Shaping a minibinder for 8-oxo-dGTP diphosphatase

The target is an 8-oxo-dGTP diphosphatase from Oscillospiraceae, a type of enzyme that clears oxidized nucleotides. The site is a patch of strands bordered by loops and a helix.

Target sequence: MRLFPFPGPKVRPALTFAFARPIIFPDSRGLARKRESGAVRLTRVAAAVIRNENGNILICRRGAGGSCAFLWEFPGGKLEPGETPEECAARECEEELNVGIAVGPLFWETRYSYPEREVALSFFHASIVRGAPEKRVHRELKWVAPPELRQYEFCPADGPMVRKLAEGETEWTIS

The 76-residue starting minibinder: MAETKEERKERLKRRASRFFVRKMERVARRQARLRKRIQAGGDDARRARRRYQRLAKRFFRLFRLRRAAFAAIDAL

Here is the predicted structure of the unmutated complex.
Amino acid sequence: MRLFPFPGPKVRPALTFAFARPIIFPDSRGLARKRESGAVRLTRVAAAVIRNENGNILICRRGAGGSCAFLWEFPGGKLEPGETPEECAARECEEELNVGIAVGPLFWETRYSYPEREVALSFFHASIVRGAPEKRVHRELKWVAPPELRQYEFCPADGPMVRKLAEGETEWTIS
Amino acid sequence: MAETKEERKERLKRRASRFFVRKMERVARRQARLRKRIQAGGDDARRARRRYQRLAKRFFRLFRLRRAAFAAIDAL
Repeated sequence: MRLFPFPGPKVRPALTFAFARPIIFPDSRGLARKRESGAVRLTRVAAAVIRNENGNILICRRGAGGSCAFLWEFPGGKLEPGETPEECAARECEEELNVGIAVGPLFWETRYSYPEREVALSFFHASIVRGAPEKRVHRELKWVAPPELRQYEFCPADGPMVRKLAEGETEWTIS
Repeated sequence: MAETKEERKERLKRRASRFFVRKMERVARRQARLRKRIQAGGDDARRARRRYQRLAKRFFRLFRLRRAAFAAIDAL
């Protein structure tokens, strides 16, 4: 079990240098090395905590590339312009898994400030309403009972949220 | 031509799913609008969060009822 909470910015001495310590962040679609402007850039990400009829949760194993290669995650991605987080979660599930979902309540939301950008990450409870999950971009998909989530290594940014899921929590939490 | 047991169960599950999914989607749309108001801030944030939580309980109740319907169909 390797849940890693969101550490505050207090412990990042080397992170601002080279290829910084992976601020574990679901950026599986490529590392956007970016420019350093004085303005804060907001990156918004939405993901779905999908439950099946047995109450198990779908988790997805990342492929190669990026700072969280081969770790577990939830389906999701960056918002497109004009998209709500709920629309993003649904679109990403269609793209990554070929399923339609009913996007339920927000479960977990966090903001993380880096020197050059701010990241807003939103996790929504969801249920599949059409199709069955297909491995389109991930190496592995698994349905896992909530307490058993502790047996899997997730991207550290997801750690606090995964801990709450494993405890059976369903209410919205702002971290 | 005769429908197999498995085809009948699948048809019944699709019908049950449509019923519950429509209700879940209505709840979800209300939650999405309320979420935007909560995140925009305001004096009513605590009341809005409680309302959001009640809607979330309704969403999960519908989810559980759908699960129960599927289990009943499987037992046929």

Two binder helices lie across the site. The first runs from target V129 toward E86, while the second passes over target P105, H125 and S127 to the loop holding E53 and N54. Nothing here is measured in a lab: structures and outcomes alike are computed predictions. Each variant is made from, and compared with, the best design so far, called the template.

Following A56→S and F63→L in the second helix, the complex is predicted to be far more stable. Serine rests against target P105 as alanine did. Leucine only grazes target R51 and S127, where phenylalanine packed against both and N52. Meanwhile, first-helix residues M24, E25 and A28 gain contact with target S127, V129 and A102 respectively, so less bulk at 63 may let that helix settle. This variant becomes the template.

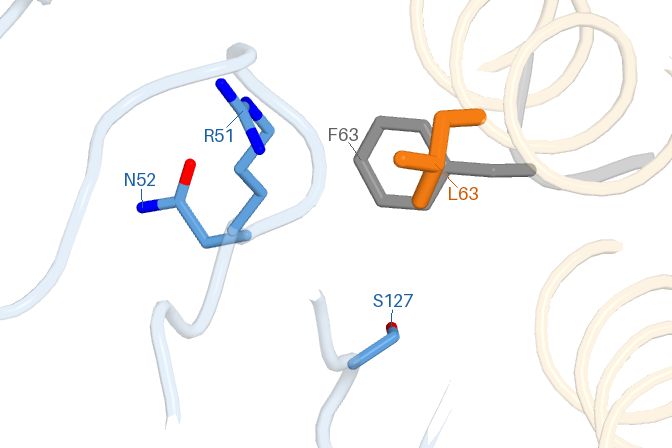
F63→L beside target R51, N52 and S127, with the old side chain gray, the new one orange and target residues blue. Dashes in these pictures mark polar contacts in a single prediction; the text counts only contacts that most of the models share.

Here's my read on R35→M and F70→K: probably a large loss in predicted affinity. In the template, R35 forms a salt bridge with target E86 and lies against F124, while binder F70 leans on target E53. Methionine cannot keep that bridge, a plausible cost, but the variant has no reliable placement to inspect.

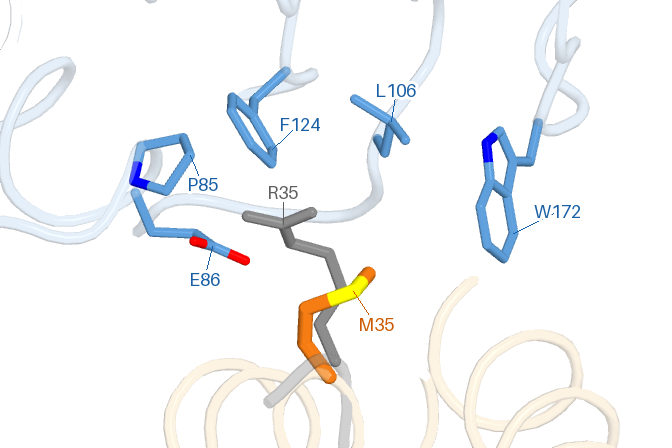
R35→M with target P85, E86, L106, F124 and W172.

With S56→Q and F59→M, the modelled binder appears to bind the target far less tightly. Glutamine adds a hydrogen bond to the backbone of target L106. Methionine keeps the ring's contacts with target G104 and P105 but loses H125 and A126, and the binder shifts. The new bond seems a poor trade for that packing.

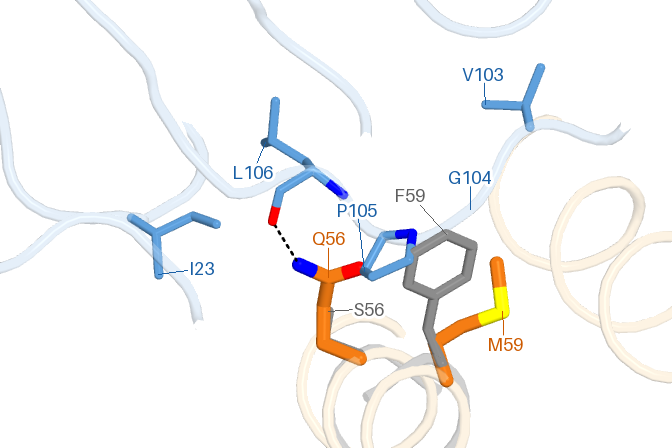
S56→Q and F59→M near target V103, G104, P105 and L106, with the old binder laid onto the new pose.

Following A28→W and R35→Y, the complex is expected to be much less stable. The template's small A28 sits against target A102, where tryptophan may not fit, and tyrosine lacks the charge that pairs with target E86. Either could matter, and no trustworthy bound arrangement emerges.

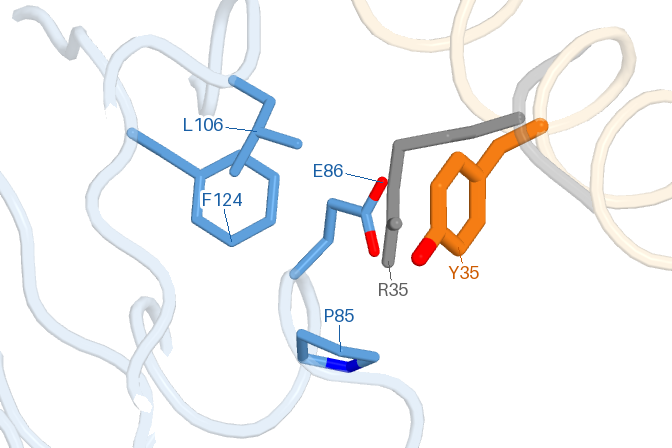
R35→Y near target P85, E86, L106 and F124, with the variant laid onto the template's pose.

My read on F59→N and F60→Q is a probable steep drop in computed affinity. Together, the two rings cover target R51, G104, P105, H125, A126 and T170. With polar amides there, the binder finds no convincing position, which suggests that this aromatic pair supplies important buried surface.

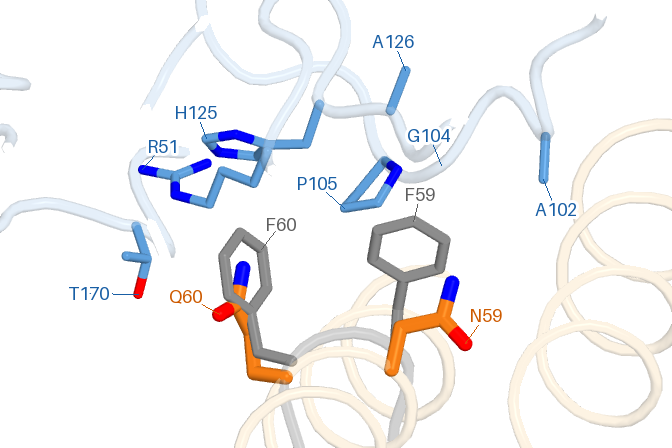
F59→N and F60→Q near target G104, P105, H125 and T170, with the variant laid onto the template's pose.

With E25→D and R66→Q, the binder is predicted to hold the target much more loosely. E25 lay against target V129, whereas the shorter aspartate just brushes A102. R66 made hydrogen bonds to target S127 and the backbone of R51 and N52, but glutamine keeps no lasting contact. It probably lacks the reach and the spread of hydrogen-bond donors that arginine offers.

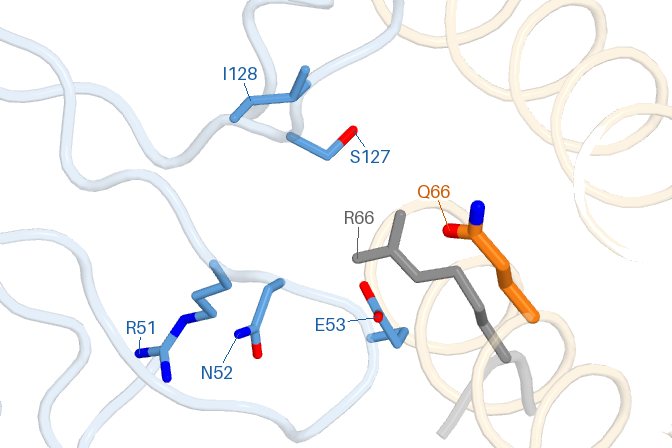
R66→Q with target R51, N52, E53, S127 and I128.

Following K57→R and R67→N, the modelled complex is far less stable. Arginine at 57 turns a faint contact with target E171 into a salt bridge. Asparagine at 67 touches target E53 but gives up a hydrogen bond to the N54 backbone. Elsewhere, packing on target V129, A102 and H125 is lost, which may outweigh the contacts gained.

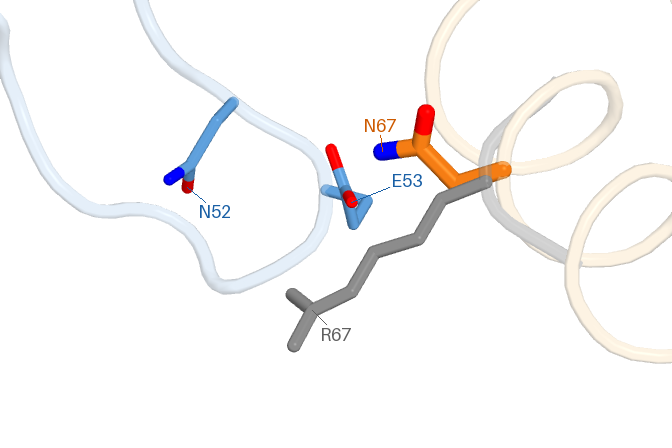
R67→N near target N52 and E53, with the old binder laid onto the new pose.

Here's my read on M24→F and Q53→K: probably a gain in predicted affinity. Phenylalanine meets target S127 as methionine did, and binder position 53 has no steady contact before or after. Binder A28 now reaches target V103, and binder Q31 hydrogen-bonds to target E86. The rigid ring may seat the first helix better, though the lysine could also contribute. Both substitutions join the template.

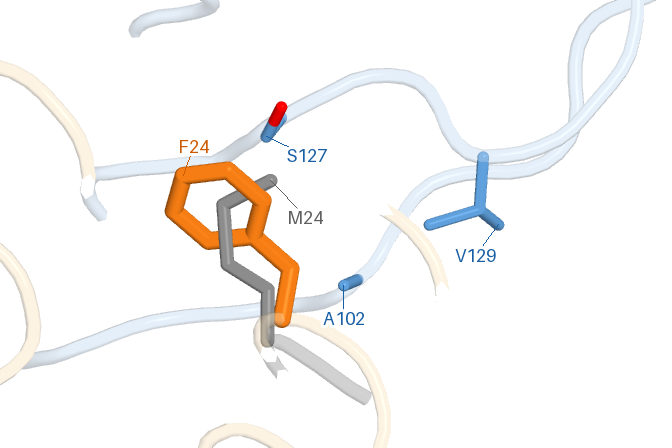
M24→F with target A102, S127 and V129.

With A28→H and F60→R, the binder appears to bind less tightly in the prediction. Histidine keeps alanine's contacts and adds a hydrogen bond to the backbone of target V103. Arginine leaves the ring's place on target H125 and T170 for P105 and W172, and the binder moves. Vacating that place may be the cost.

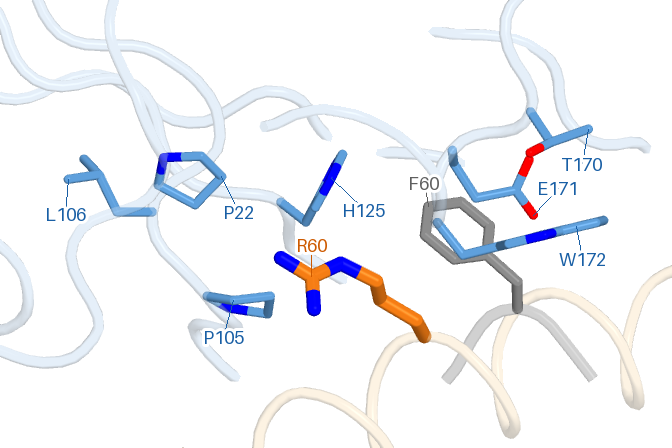
F60→R with target P105, H125, T170 and W172.

Following F59→V and L63→Y, the computed complex is much less stable. The binder shifts, and valine meets target A102, V103 and G104, losing P105, H125 and A126. Tyrosine keeps leucine's contact with target R51 and adds a hydrogen bond to E169. Valine may be too short to span the surface that F59 covered.

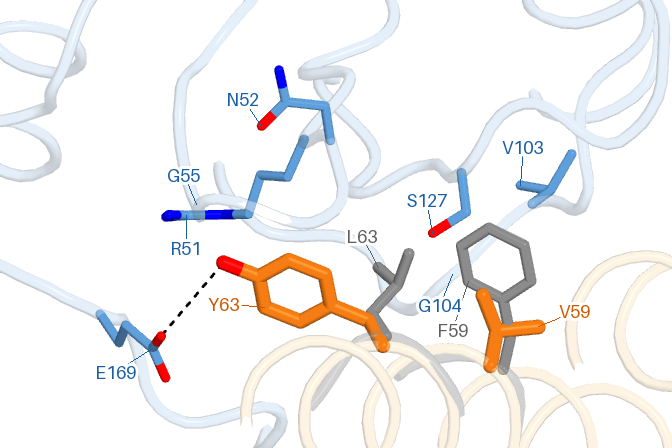
F59→V and L63→Y near target R51, V103, G104 and E169, with the old binder laid onto the new pose.

I read R35→W and F60→T as a likely large loss in modelled affinity. Tryptophan touches target E86 without a salt bridge and loses P85 and F124. Threonine trades target H125 and T170 for W172 as the binder repositions. Bulk at 35 seems no substitute for charge, although the missing ring at 60 may matter as much.

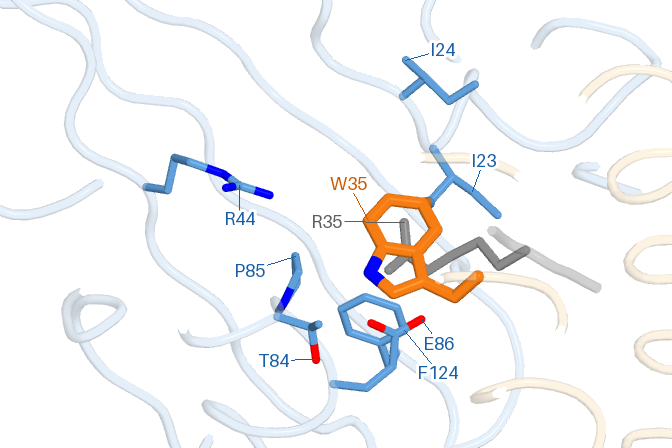
R35→W with target R44, P85, E86 and F124.

With E25→R and F70→E, the binder is expected to bind less tightly. Arginine loses the contact that E25 made with target V129. At 70, a ring resting on target E53 becomes a negative charge beside another negative charge. The binder shifts, perhaps partly through that repulsion.

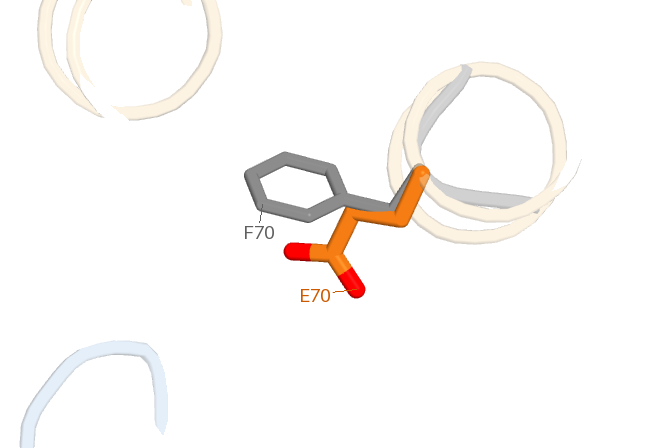
F70→E, with the old binder laid onto the new pose and no target residue close enough to draw.

Following Q31→L and R67→K, the complex is predicted to be more stable. Leucine gives up glutamine's hydrogen bond to target E86 and its contact with F124, but stays on G104 and P105, a surface that plausibly suits a nonpolar side chain. Lysine loses the bond to the target N54 backbone and lies along E53 and N54. Binder F60 also regains target R51. This variant is the new template.

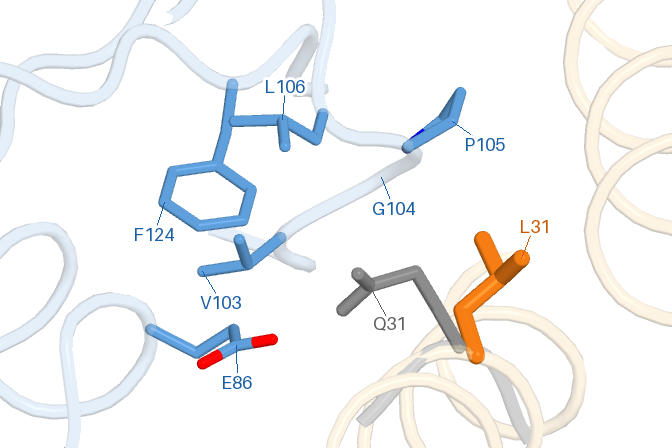
Q31→L with target E86, G104, P105 and F124.

Here's my read on E25→I and A32→S: probably no real difference in predicted affinity. Isoleucine rests on target V129 as glutamate did, suggesting that this contact needs no charge. Serine only skims target E86, where alanine packed. The template stays unchanged.

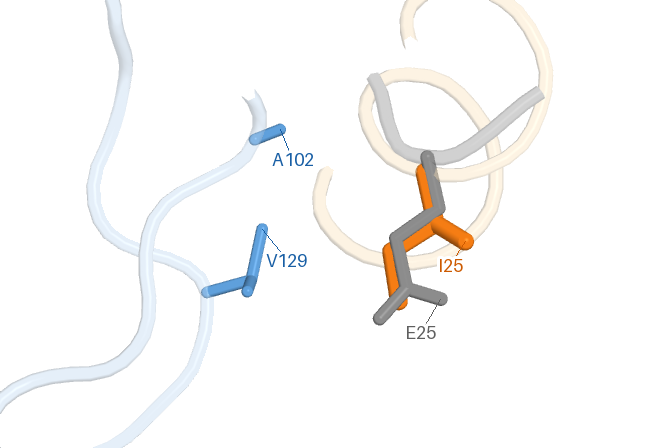
E25→I with target A102 and V129.

With F24→N and F59→Q, the modelled binder appears to bind far less tightly. Asparagine replaces packing on target S127 with a hydrogen bond, while glutamine leaves most of the old ring's footprint and hardly reaches target P105. Binder R66 also loses its bonds to target S127 and the R51 backbone. Again, amides seem poor replacements for rings.

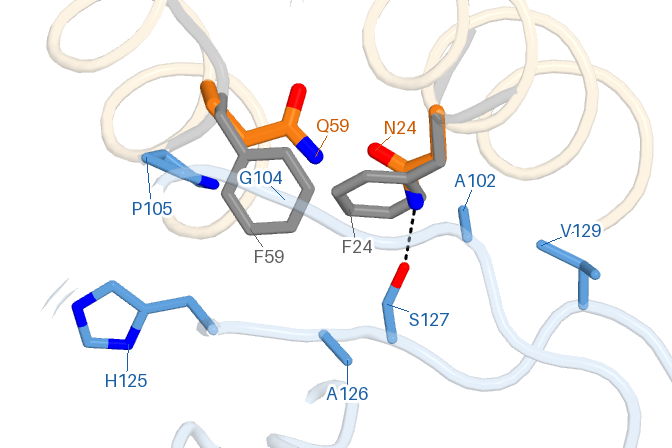
F24→N and F59→Q with target G104, P105, H125, A126 and S127.

The best design overall carries M24→F, Q31→L, Q53→K, A56→S, F63→L and R67→K. Its interface is confidently modelled, and it is predicted to bind far better than the starting design.

Final sequence: MAETKEERKERLKRRASRFFVRKFERVARRLARLRKRIQAGGDDARRARRRYKRLSKRFFRLLRLRKAAFAAIDAL

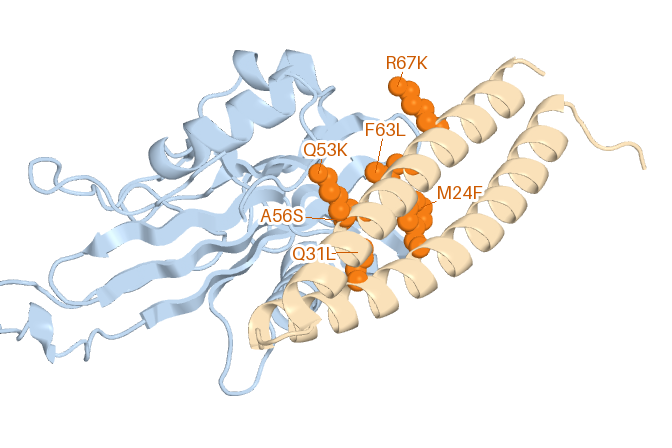
The whole final complex, with the target pale blue, the binder pale orange and side chains that differ from the start as orange spheres.

Because substitutions come in pairs, the preferences of single positions are inferences. The predictions most consistently favor phenylalanines at binder positions 59 and 60, covering the target around P105 and H125, and arginine at 35, paired with target E86. Every variant that replaces one of these fares worse.

Around that core, they favor phenylalanine at 24 against target S127, leucine at 31 over target G104 and P105, a small residue at 56, and leucine over an aromatic ring at 63. Near target N52 and E53, they favor a hydrogen-bonding arginine at binder position 66 and a long, positive side chain at 67. Binder position 25 accepts glutamate or isoleucine, both of which reach target V129. The predictions argue against polar or shortened replacements for the central rings, bulk at 28 and an acid at 70, and against giving up broad packing for an extra hydrogen bond.